# Mutating a nanobody against isochorismatase

The starting design is a 115-residue nanobody (VHH) that sits on an acidic stretch of loops and helices in isochorismatase, using all three CDRs and a little framework. The structures and changes in binding described here are computed rather than measured.

Target sequence: MALTLEQLRADVADILGEDPEEIPVDENLVDYGLDSVRLMSLAAAWRRDHGIEVAFADLAEKPALEAWAPLLGVTG

Starting design: QLQLVESGGGLVQAGGSMRLSCAASRNDDISRMGWHRQAPGKQRELVAKIRGGEAKYADSVKGRFTISRDNTKNTVYLQMNSLKVEDTAVYYCAALMRYTYRTYWGQGTQVTVSS

This is the structural model for those sequences.
Amino acid sequence: MALTLEQLRADVADILGEDPEEIPVDENLVDYGLDSVRLMSLAAAWRRDHGIEVAFADLAEKPALEAWAPLLGVTG
Amino acid sequence: QLQLVESGGGLVQAGGSMRLSCAASRNDDISRMGWHRQAPGKQRELVAKIRGGEAKYADSVKGRFTISRDNTKNTVYLQMNSLKVEDTAVYYCAALMRYTYRTYWGQGTQVTVSS
């Protein structure tokens, strides 16, 4: 099923060890502990669980939820 | 619209102290407030954040900086002690909005630490 914005924030919060209420949509997630290992883990999980195919480089270019949403097919 | 107004920046000698303030024009729907900084030629980085009385800090400032929030004045403060030249940056107040998860930013205030 499609990934929602709320699910996207929850996945990111989980990998970063943060409360979902504190994950901004428009800030660089590197400020909150995102690194390449965590990003690869997210990409692998989204491929496995949602069938999403996205290049690691595209996610790494602008690591913010609002930039990722169109790449991941996120709906409202 | 939410407006954030920083004050308190300026020039200080290394080892000195400075207190930044950030007043928000309203306090409804703000989840978290914080301070970020951007040094010349570097990416903006989180310095400190506070939500519901719980504060968290970047490792580089732990033990030297203290963030606090006065909800009656819609104001967040950053007390900066034992300042180092490396702390020189523009400091930005940030407010994370509840429900939309968008961040509003202040105009920034320059902090310059001289040796």
């Amino acid at each position: 099923m499609a990934l929602t914005l709320e699910q996207l924030r929850a996945d990111v919060a989980d990998i970063l060890g943060e409360d979902p209420e504190e994950i901004p949509v428009d800030e660089n997630l590197v400020d909150y502990g995102l690194d390449s290992v965590r990003l690869m883990s997210l990409a692998a999980a989204w491929r496995r669980d949602h069938g999403i195919e996205v290049a690691f480089a595209d996610l790494a270019e602008k690591p913010a939820l609002e930039a990722w949403a169109p790449l991941l097919g996120v709906t409202g | 619209q939410l407006q954030l107004v920083e004050s308190g920046g300026g020039l200080v000698q290394a080892g000195g102290s400075m207190r930044l303030s950030c007043a928000a024009s309203r306090n409804d729907d703000i989840s978290r407030m914080g301070w970020h900084r951007q040094a010349p030629g570097k990416q903006r980085e989180l310095v400190a954040k506070i939500r519901g009385g719980e504060a968290k800090y970047a490792d580089s400032v732990k033990g030297r900086f203290t963030i606090s929030r006065d909800n009656t004045k819609n104001t967040v403060y950053l007390q900066m002690n034992s300042l180092k030249v490396e702390d020189t940056a523009v400091y930005y107040c940030a407010a994370l909005m509840r429900y939309t998860y968008r961040t509003y930013w202040g105009q920034g205030t320059q902090v310059t630490v001289s040796s």

Numbering is sequential along each chain, not by an antibody scheme. The binder's Arg32, Lys49 and Arg51 form salt bridges around target Glu22, while CDR3 runs along the target from Pro24 to Glu27. Each step starts from the working design, meaning the best one so far.

## Step 1: R32K

Arg32 in CDR1 forms salt bridges with target Glu22 and Glu27, and hydrogen bonds with target Tyr32 and the Glu22 backbone. Against this target, R32K is predicted to be strongly unfavorable.

Lysine holds only Glu22, and several CDR3 hydrogen bonds also disappear. Positive charge alone apparently cannot replace arginine's broad guanidinium group, so Arg32 stays.

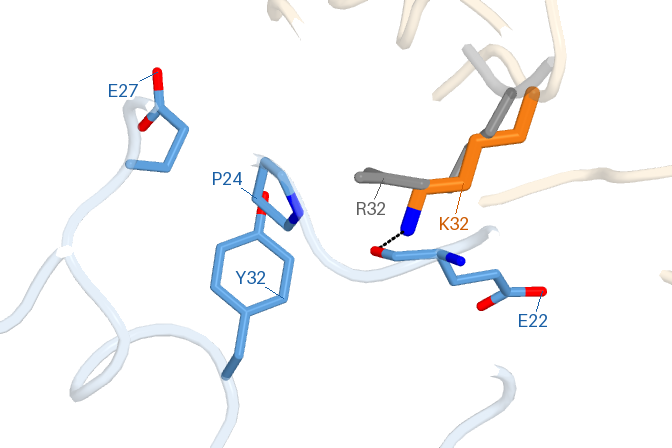
R32K near target Glu22, Glu27 and Tyr32, with the old side chain gray, the new one orange and target residues blue. Throughout, dashed lines are the polar contacts of just the one model drawn; the text follows the consensus of the predictions, so the two can differ.

## Step 2: R32N

The same arginine, spanning target Glu22, Glu27 and Tyr32, now becomes a short, neutral amide. Swap in R32N and the nanobody ends up a weaker predicted binder.

Asparagine only grazes Glu22 and is probably too short to span the site. The contacts don't clearly explain why it costs less than lysine. Arg32 is retained.

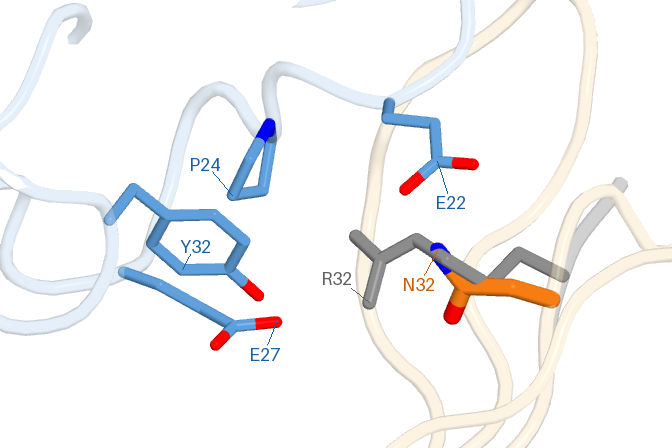
R32N beside target Glu22, Pro24, Glu27 and Tyr32.

## Step 3: L96V+T103N

In CDR3, Leu96 rests against target Glu22 and Pro24, and Thr103 hydrogen-bonds to target Asp26 and Glu27. Carrying L96V+T103N, the binder is expected to attach far less firmly.

No reliable pose emerges, and the pair is dropped. Shortening the leucine could leave a gap over Pro24, but either mutation may be responsible.

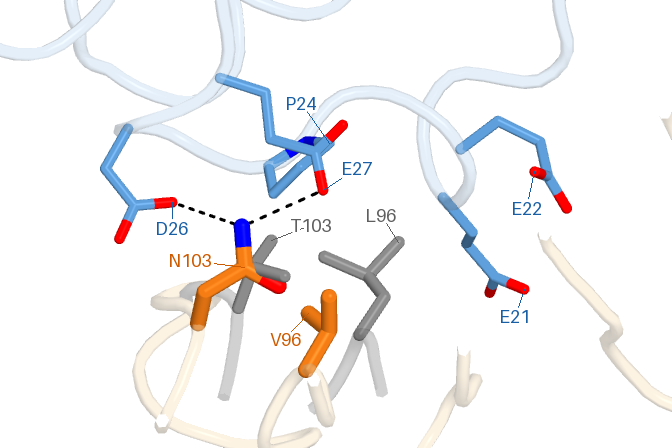
L96V+T103N with target Glu22, Pro24, Asp26 and Glu27.

## Step 4: K49R

Lys49 in CDR2 pairs with target Glu18 and Glu22. The computed verdict on K49R is a gain.

Arginine preserves those salt bridges and also lies against target Tyr32. Its longer, flat-ended side chain probably helps by reaching the aromatic ring while still serving the carboxylates. K49R joins the working design.

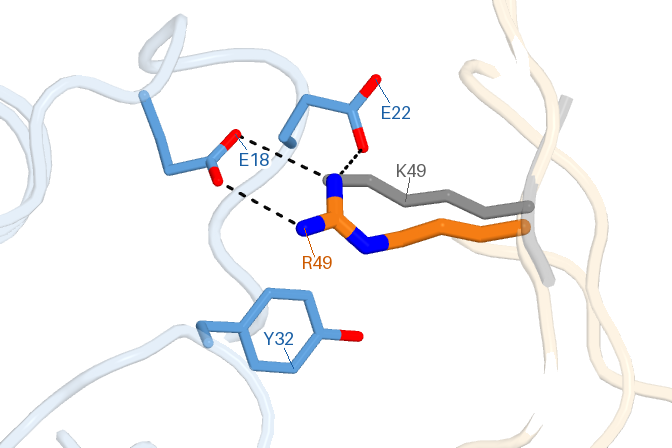
K49R among target Glu18, Glu22 and Tyr32.

## Step 5: L96T+R102E

Binder Leu96 covers target Glu22 and Pro24, while binder Arg102 forms salt bridges with target Asp26 and Glu66. The prediction for L96T+R102E is strongly unfavorable.

This variant cannot be placed with confidence and is discarded. A glutamate facing acidic residues would plausibly be repelled, though that effect can't be separated from losing the leucine.

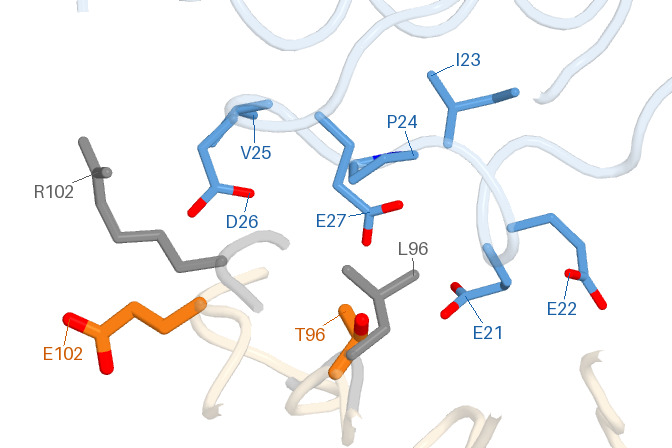
L96T+R102E laid onto the earlier design's pose, near target Glu22, Pro24, Val25 and Asp26.

## Step 6: R32H+R98K

Binder Arg32 still links target Glu22, Glu27 and Tyr32, whereas Arg98 in CDR3 only brushes target Glu21. Swap in R32H+R98K and the result is a stronger predicted binder.

His32 hydrogen-bonds to Glu22 and Tyr32 and sits against them, without arginine's salt bridges. Lys98 remains marginal. A well-fitting imidazole ring is a reasonable explanation, but neither mutation is tested alone. Both are carried forward.

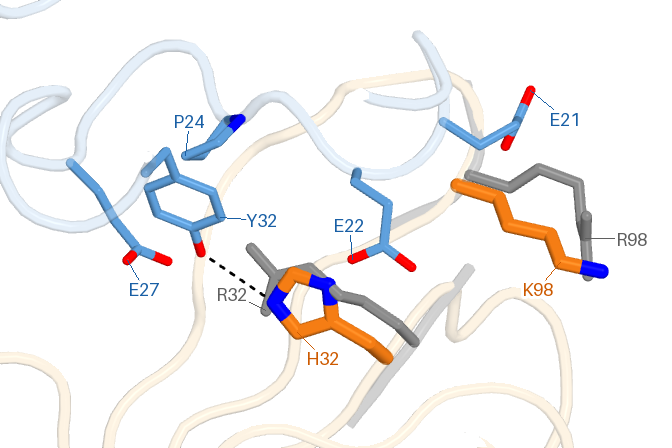
R32H+R98K with target Glu21, Glu22, Glu27 and Tyr32.

## Step 7: H32R+R49K

Binder His32 bonds to target Glu22 and Tyr32, and binder Arg49 reaches those residues as well as Glu18. With both reverted, the nanobody is predicted to attach less firmly.

Arg32 recovers its salt bridges, while Lys49 keeps its acidic partners but loses Tyr32. Extra charge pairing seems not to guarantee a better interface. His32 and Arg49 stay.

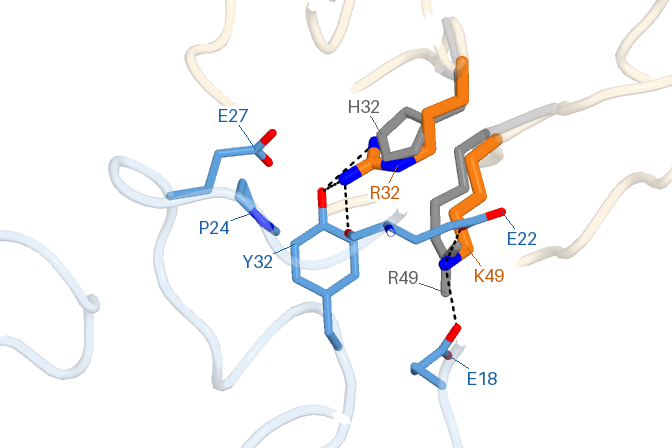
H32R+R49K near target Glu18, Glu22, Glu27 and Tyr32.

## Step 8: S31V

In the working design, Ser31 of CDR1 hydrogen-bonds to the backbone of target Glu21. For S31V, the modelled verdict is a gain.

Valine gives up that bond and nestles against Glu21. An exposed hydrogen bond competes with water, so covering the glutamate's carbon atoms may be worth more. Val31 enters the working design.

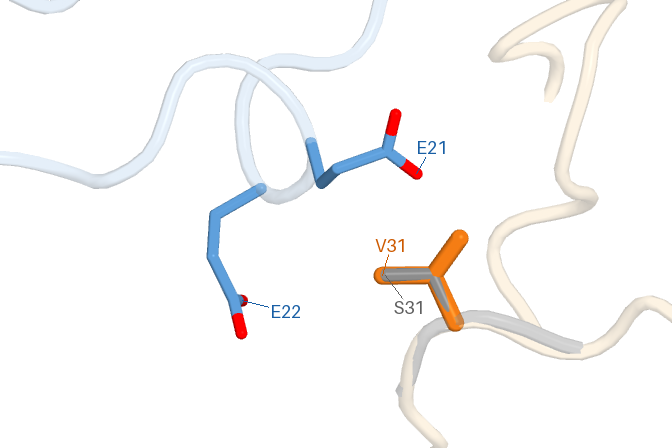
S31V next to target Glu21 and Glu22.

## Step 9: V31A

Binder Val31, which leans on target Glu21, is trimmed to a methyl side chain. Against this target, V31A is computed to be unfavorable.

Alanine hardly reaches Glu21. Together with the serine result, this suggests that the position benefits from enough nonpolar bulk to make contact. Val31 is kept.

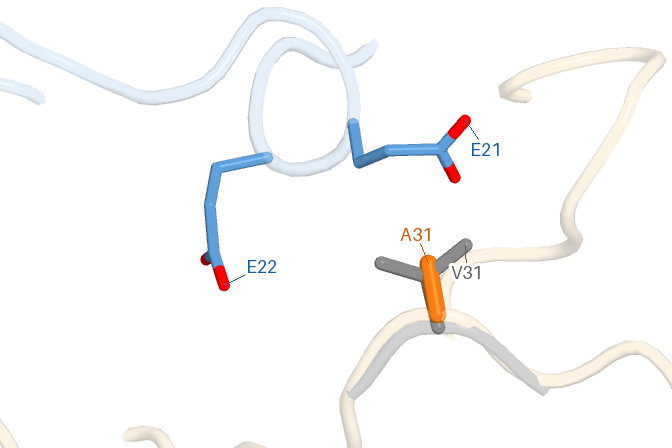
V31A next to target Glu21 and Glu22.

## Step 10: R51F+T103I

Binder Arg51 pairs with target Asp19 and Glu22, and binder Thr103 hydrogen-bonds to target Asp26 and Glu27. Put in R51F+T103I and the nanobody ends up a much weaker predicted binder.

Phe51 touches the same acids without salt bridges. Ile103 meets target Pro24 and Glu27 and keeps the backbone bond to Asp26, but the side-chain hydrogen bonds vanish, as do those of binder His32. Covering carboxylates without giving them polar partners is a likely cost, though each mutation's share is unknown. Neither is kept.

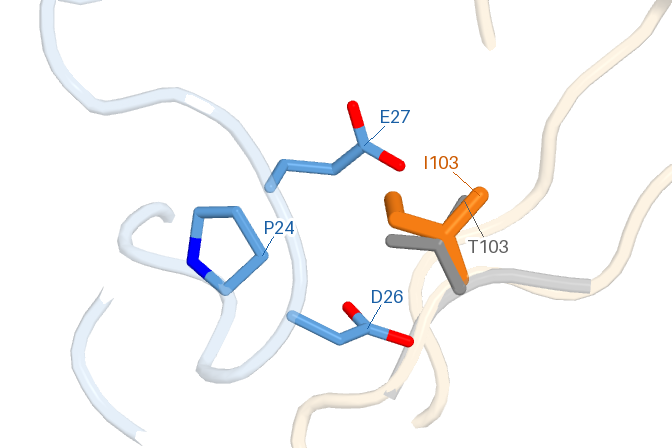
T103I beside target Pro24, Asp26 and Glu27.

## Step 11: T103H

Here binder Thr103, the partner of target Asp26 and Glu27, changes alone. Carrying T103H, the binder is expected to hold the target far less firmly.

Histidine still bonds to Asp26 and touches Pro24 and Glu27, but no longer hydrogen-bonds to Glu27. Framework His36 also loses a bond to Glu27, and binder His32 loses target Tyr32. The larger ring probably disturbs this network more than a new salt bridge from binder Arg44 to Glu27 can offset. Thr103 stays.

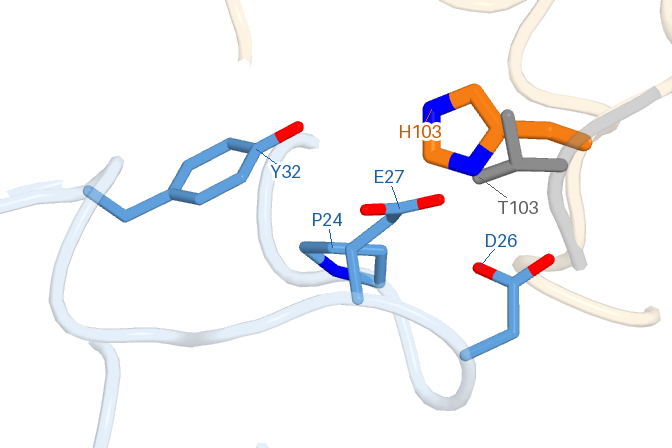
T103H with target Pro24, Asp26, Glu27 and Tyr32.

## Step 12: R49M+L96N

Binder Arg49 engages target Glu18, Glu22 and Tyr32, and binder Leu96 lies over target Glu22 and Pro24. The predicted verdict on R49M+L96N is a large loss.

There is no dependable pose to inspect. Removing a charge among acids and making a nonpolar contact polar could each hurt. The working design is unchanged.

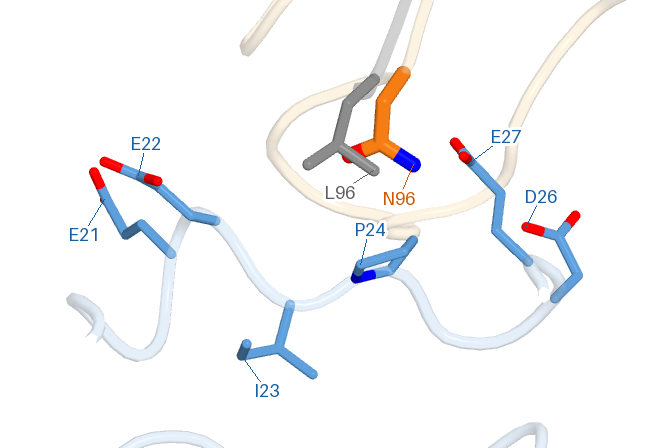
L96N near target Glu22, Ile23 and Pro24.

## Step 13: H32S+R51Y

Binder His32 hydrogen-bonds to target Glu22 and Tyr32, while binder Arg51 pairs with target Asp19 and Glu22. H32S+R51Y comes out as unfavorable in the prediction.

Ser32 makes no lasting contact. Tyr51 hydrogen-bonds to target Asp19 and Glu21, while binder Tyr101 loses its bond to Glu21. Serine's short reach may be the problem, but the tyrosine could contribute too. Both are dropped.

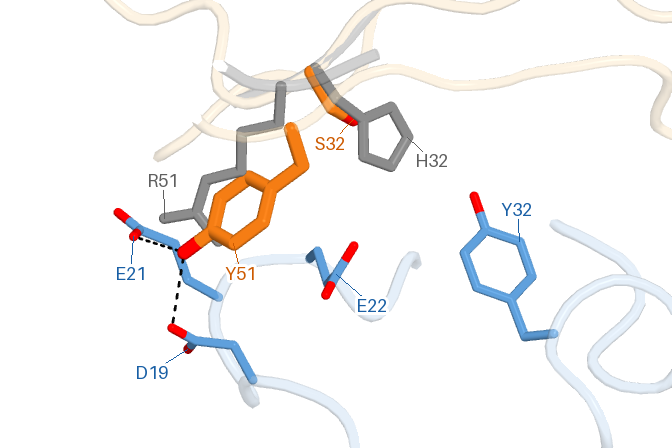
H32S+R51Y with target Asp19, Glu21, Glu22 and Tyr32.

## Step 14: T100N

Thr100 in CDR3 only skims target Val25. Swap in T100N and predicted binding ends up about the same as the working design's.

Asparagine is just as peripheral, which probably explains the tolerance. Nearby, target Glu21 trades its hydrogen bond with binder Tyr101 for salt bridges with binder Arg51 and Lys98, to no evident advantage. Thr100 remains.

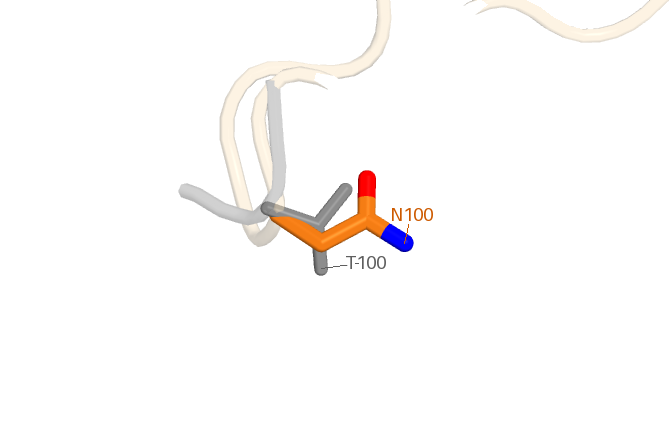
T100N, with no target residue close enough to be drawn.

## Step 15: D29G

Asp29 in CDR1 has no persistent contact with the target. Carrying D29G, the binder is predicted to attach about as firmly as before.

Glycine makes no steady contact either. Removing a negative charge might seem useful against an acidic site, but this one is probably too distant to matter. The mutation is not adopted.

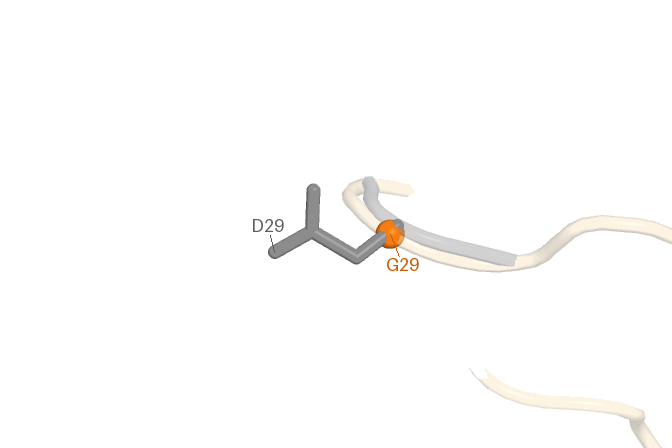
D29G, with no target residue near enough to show.

## Step 16: R51S

Binder Arg51, salt-bridged to target Asp19 and Glu22, now changes on its own. The computed verdict on R51S is roughly neutral.

Serine hydrogen-bonds to Glu22, and binder Val31 gains contact with that same residue. Either these compensate, or the salt bridges contribute little to begin with. Arg51 stays, although its charge looks dispensable.

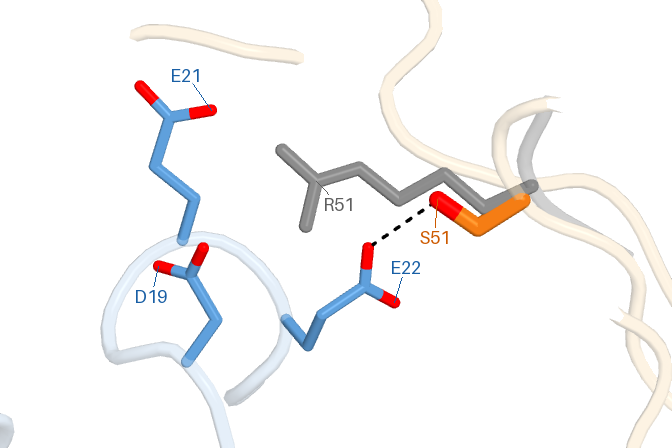
R51S beside target Asp19, Glu21 and Glu22.

## Step 17: Y101F

Tyr101 in CDR3 lies against target Arg9 and Glu21, hydrogen-bonds to Glu21, and pairs backbone to backbone with target Val25. Y101F has essentially no predicted effect on binding.

Phenylalanine keeps the ring contacts and backbone bond, and binder Arg51 picks up a salt bridge to Glu21. The hydroxyl therefore appears optional. The working design keeps Tyr101.

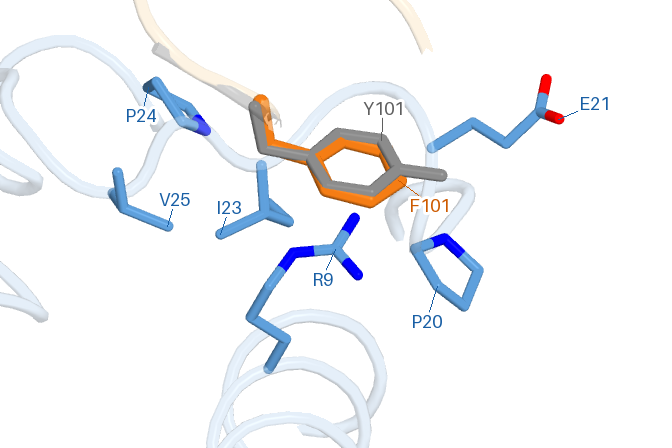
Y101F with target Arg9, Glu21, Pro24 and Val25.

## Step 18: V31Y+R49Y

Binder Val31 touches target Glu21, and binder Arg49 connects target Glu18, Glu22 and Tyr32. Swap in V31Y+R49Y and the nanobody ends up a far weaker predicted binder.

No trustworthy pose is found. The bulky rings might crowd the interface, or the lost charge might matter most, and this pair can't distinguish those explanations. Neither mutation is kept.

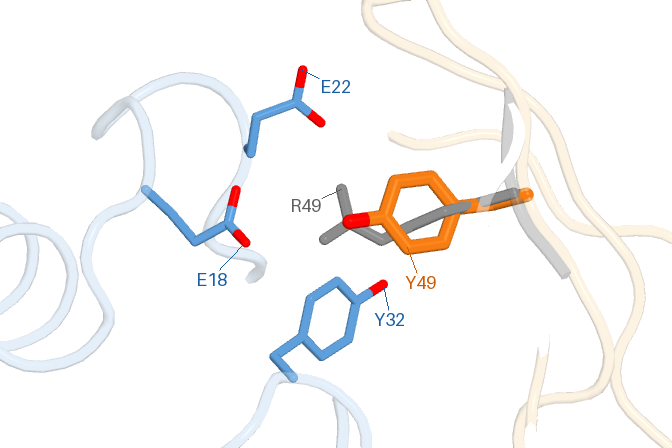
R49Y near target Glu18, Glu22 and Tyr32.

## Step 19: R49K

Binder Arg49, paired with target Glu18 and Glu22 and resting on Tyr32, reverts by itself. Carrying R49K, the binder is expected to attach less firmly.

Lysine now holds only Glu22, and framework Leu46 also loses contact with target Tyr32. As in step 4, arginine's reach and shape seem to add something beyond charge. Arg49 stays.

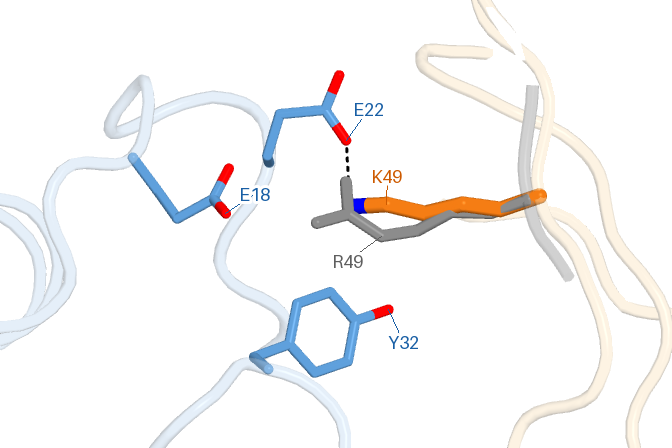
R49K among target Glu18, Glu22 and Tyr32.

## The resulting design: S31V+R32H+K49R+R98K

The best design overall carries the mutations from steps 4, 6 and 8. It is predicted to bind far better than the start, with a confidently modelled interface. Its supporting contacts include binder His36 with target Glu27, binder Leu46 with target Asp31 and Tyr32, and binder Lys56 with target Glu18.

Final sequence: QLQLVESGGGLVQAGGSMRLSCAASRNDDIVHMGWHRQAPGKQRELVARIRGGEAKYADSVKGRFTISRDNTKNTVYLQMNSLKVEDTAVYYCAALMKYTYRTYWGQGTQVTVSS

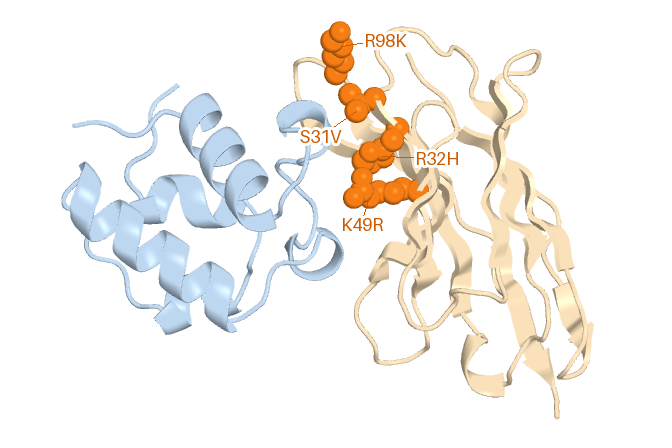
The final complex, with the target pale blue, the binder pale orange and the side chains that differ from the start as orange spheres.

## What this target wants from a binder

Although the site is acidic, the predictions favor particular shapes over simply adding positive charge. Binder position 49 does best with arginine, which reaches target Glu18, Glu22 and Tyr32 together. Position 32 favors a side chain that hydrogen-bonds to both Glu22 and Tyr32, as arginine and histidine do, with histidine's advantage seen only alongside other changes. Position 31 prefers valine's modest nonpolar bulk against target Glu21.

In CDR3, the predictions favor a small, hydrogen-bonding threonine at 103 for target Asp26 and Glu27, and accept either tyrosine or phenylalanine at 101. Keeping binder Leu96 over target Pro24, and binder Arg102 beside target Asp26 and Glu66, is prudent, although the evidence comes only from paired mutations. Binder positions 29, 51 and 100 tolerate the single mutations tried.

The changes the predictions argue against are lysine or asparagine at binder position 32, lysine at 49, a side chain smaller than valine at 31, and histidine in place of Thr103.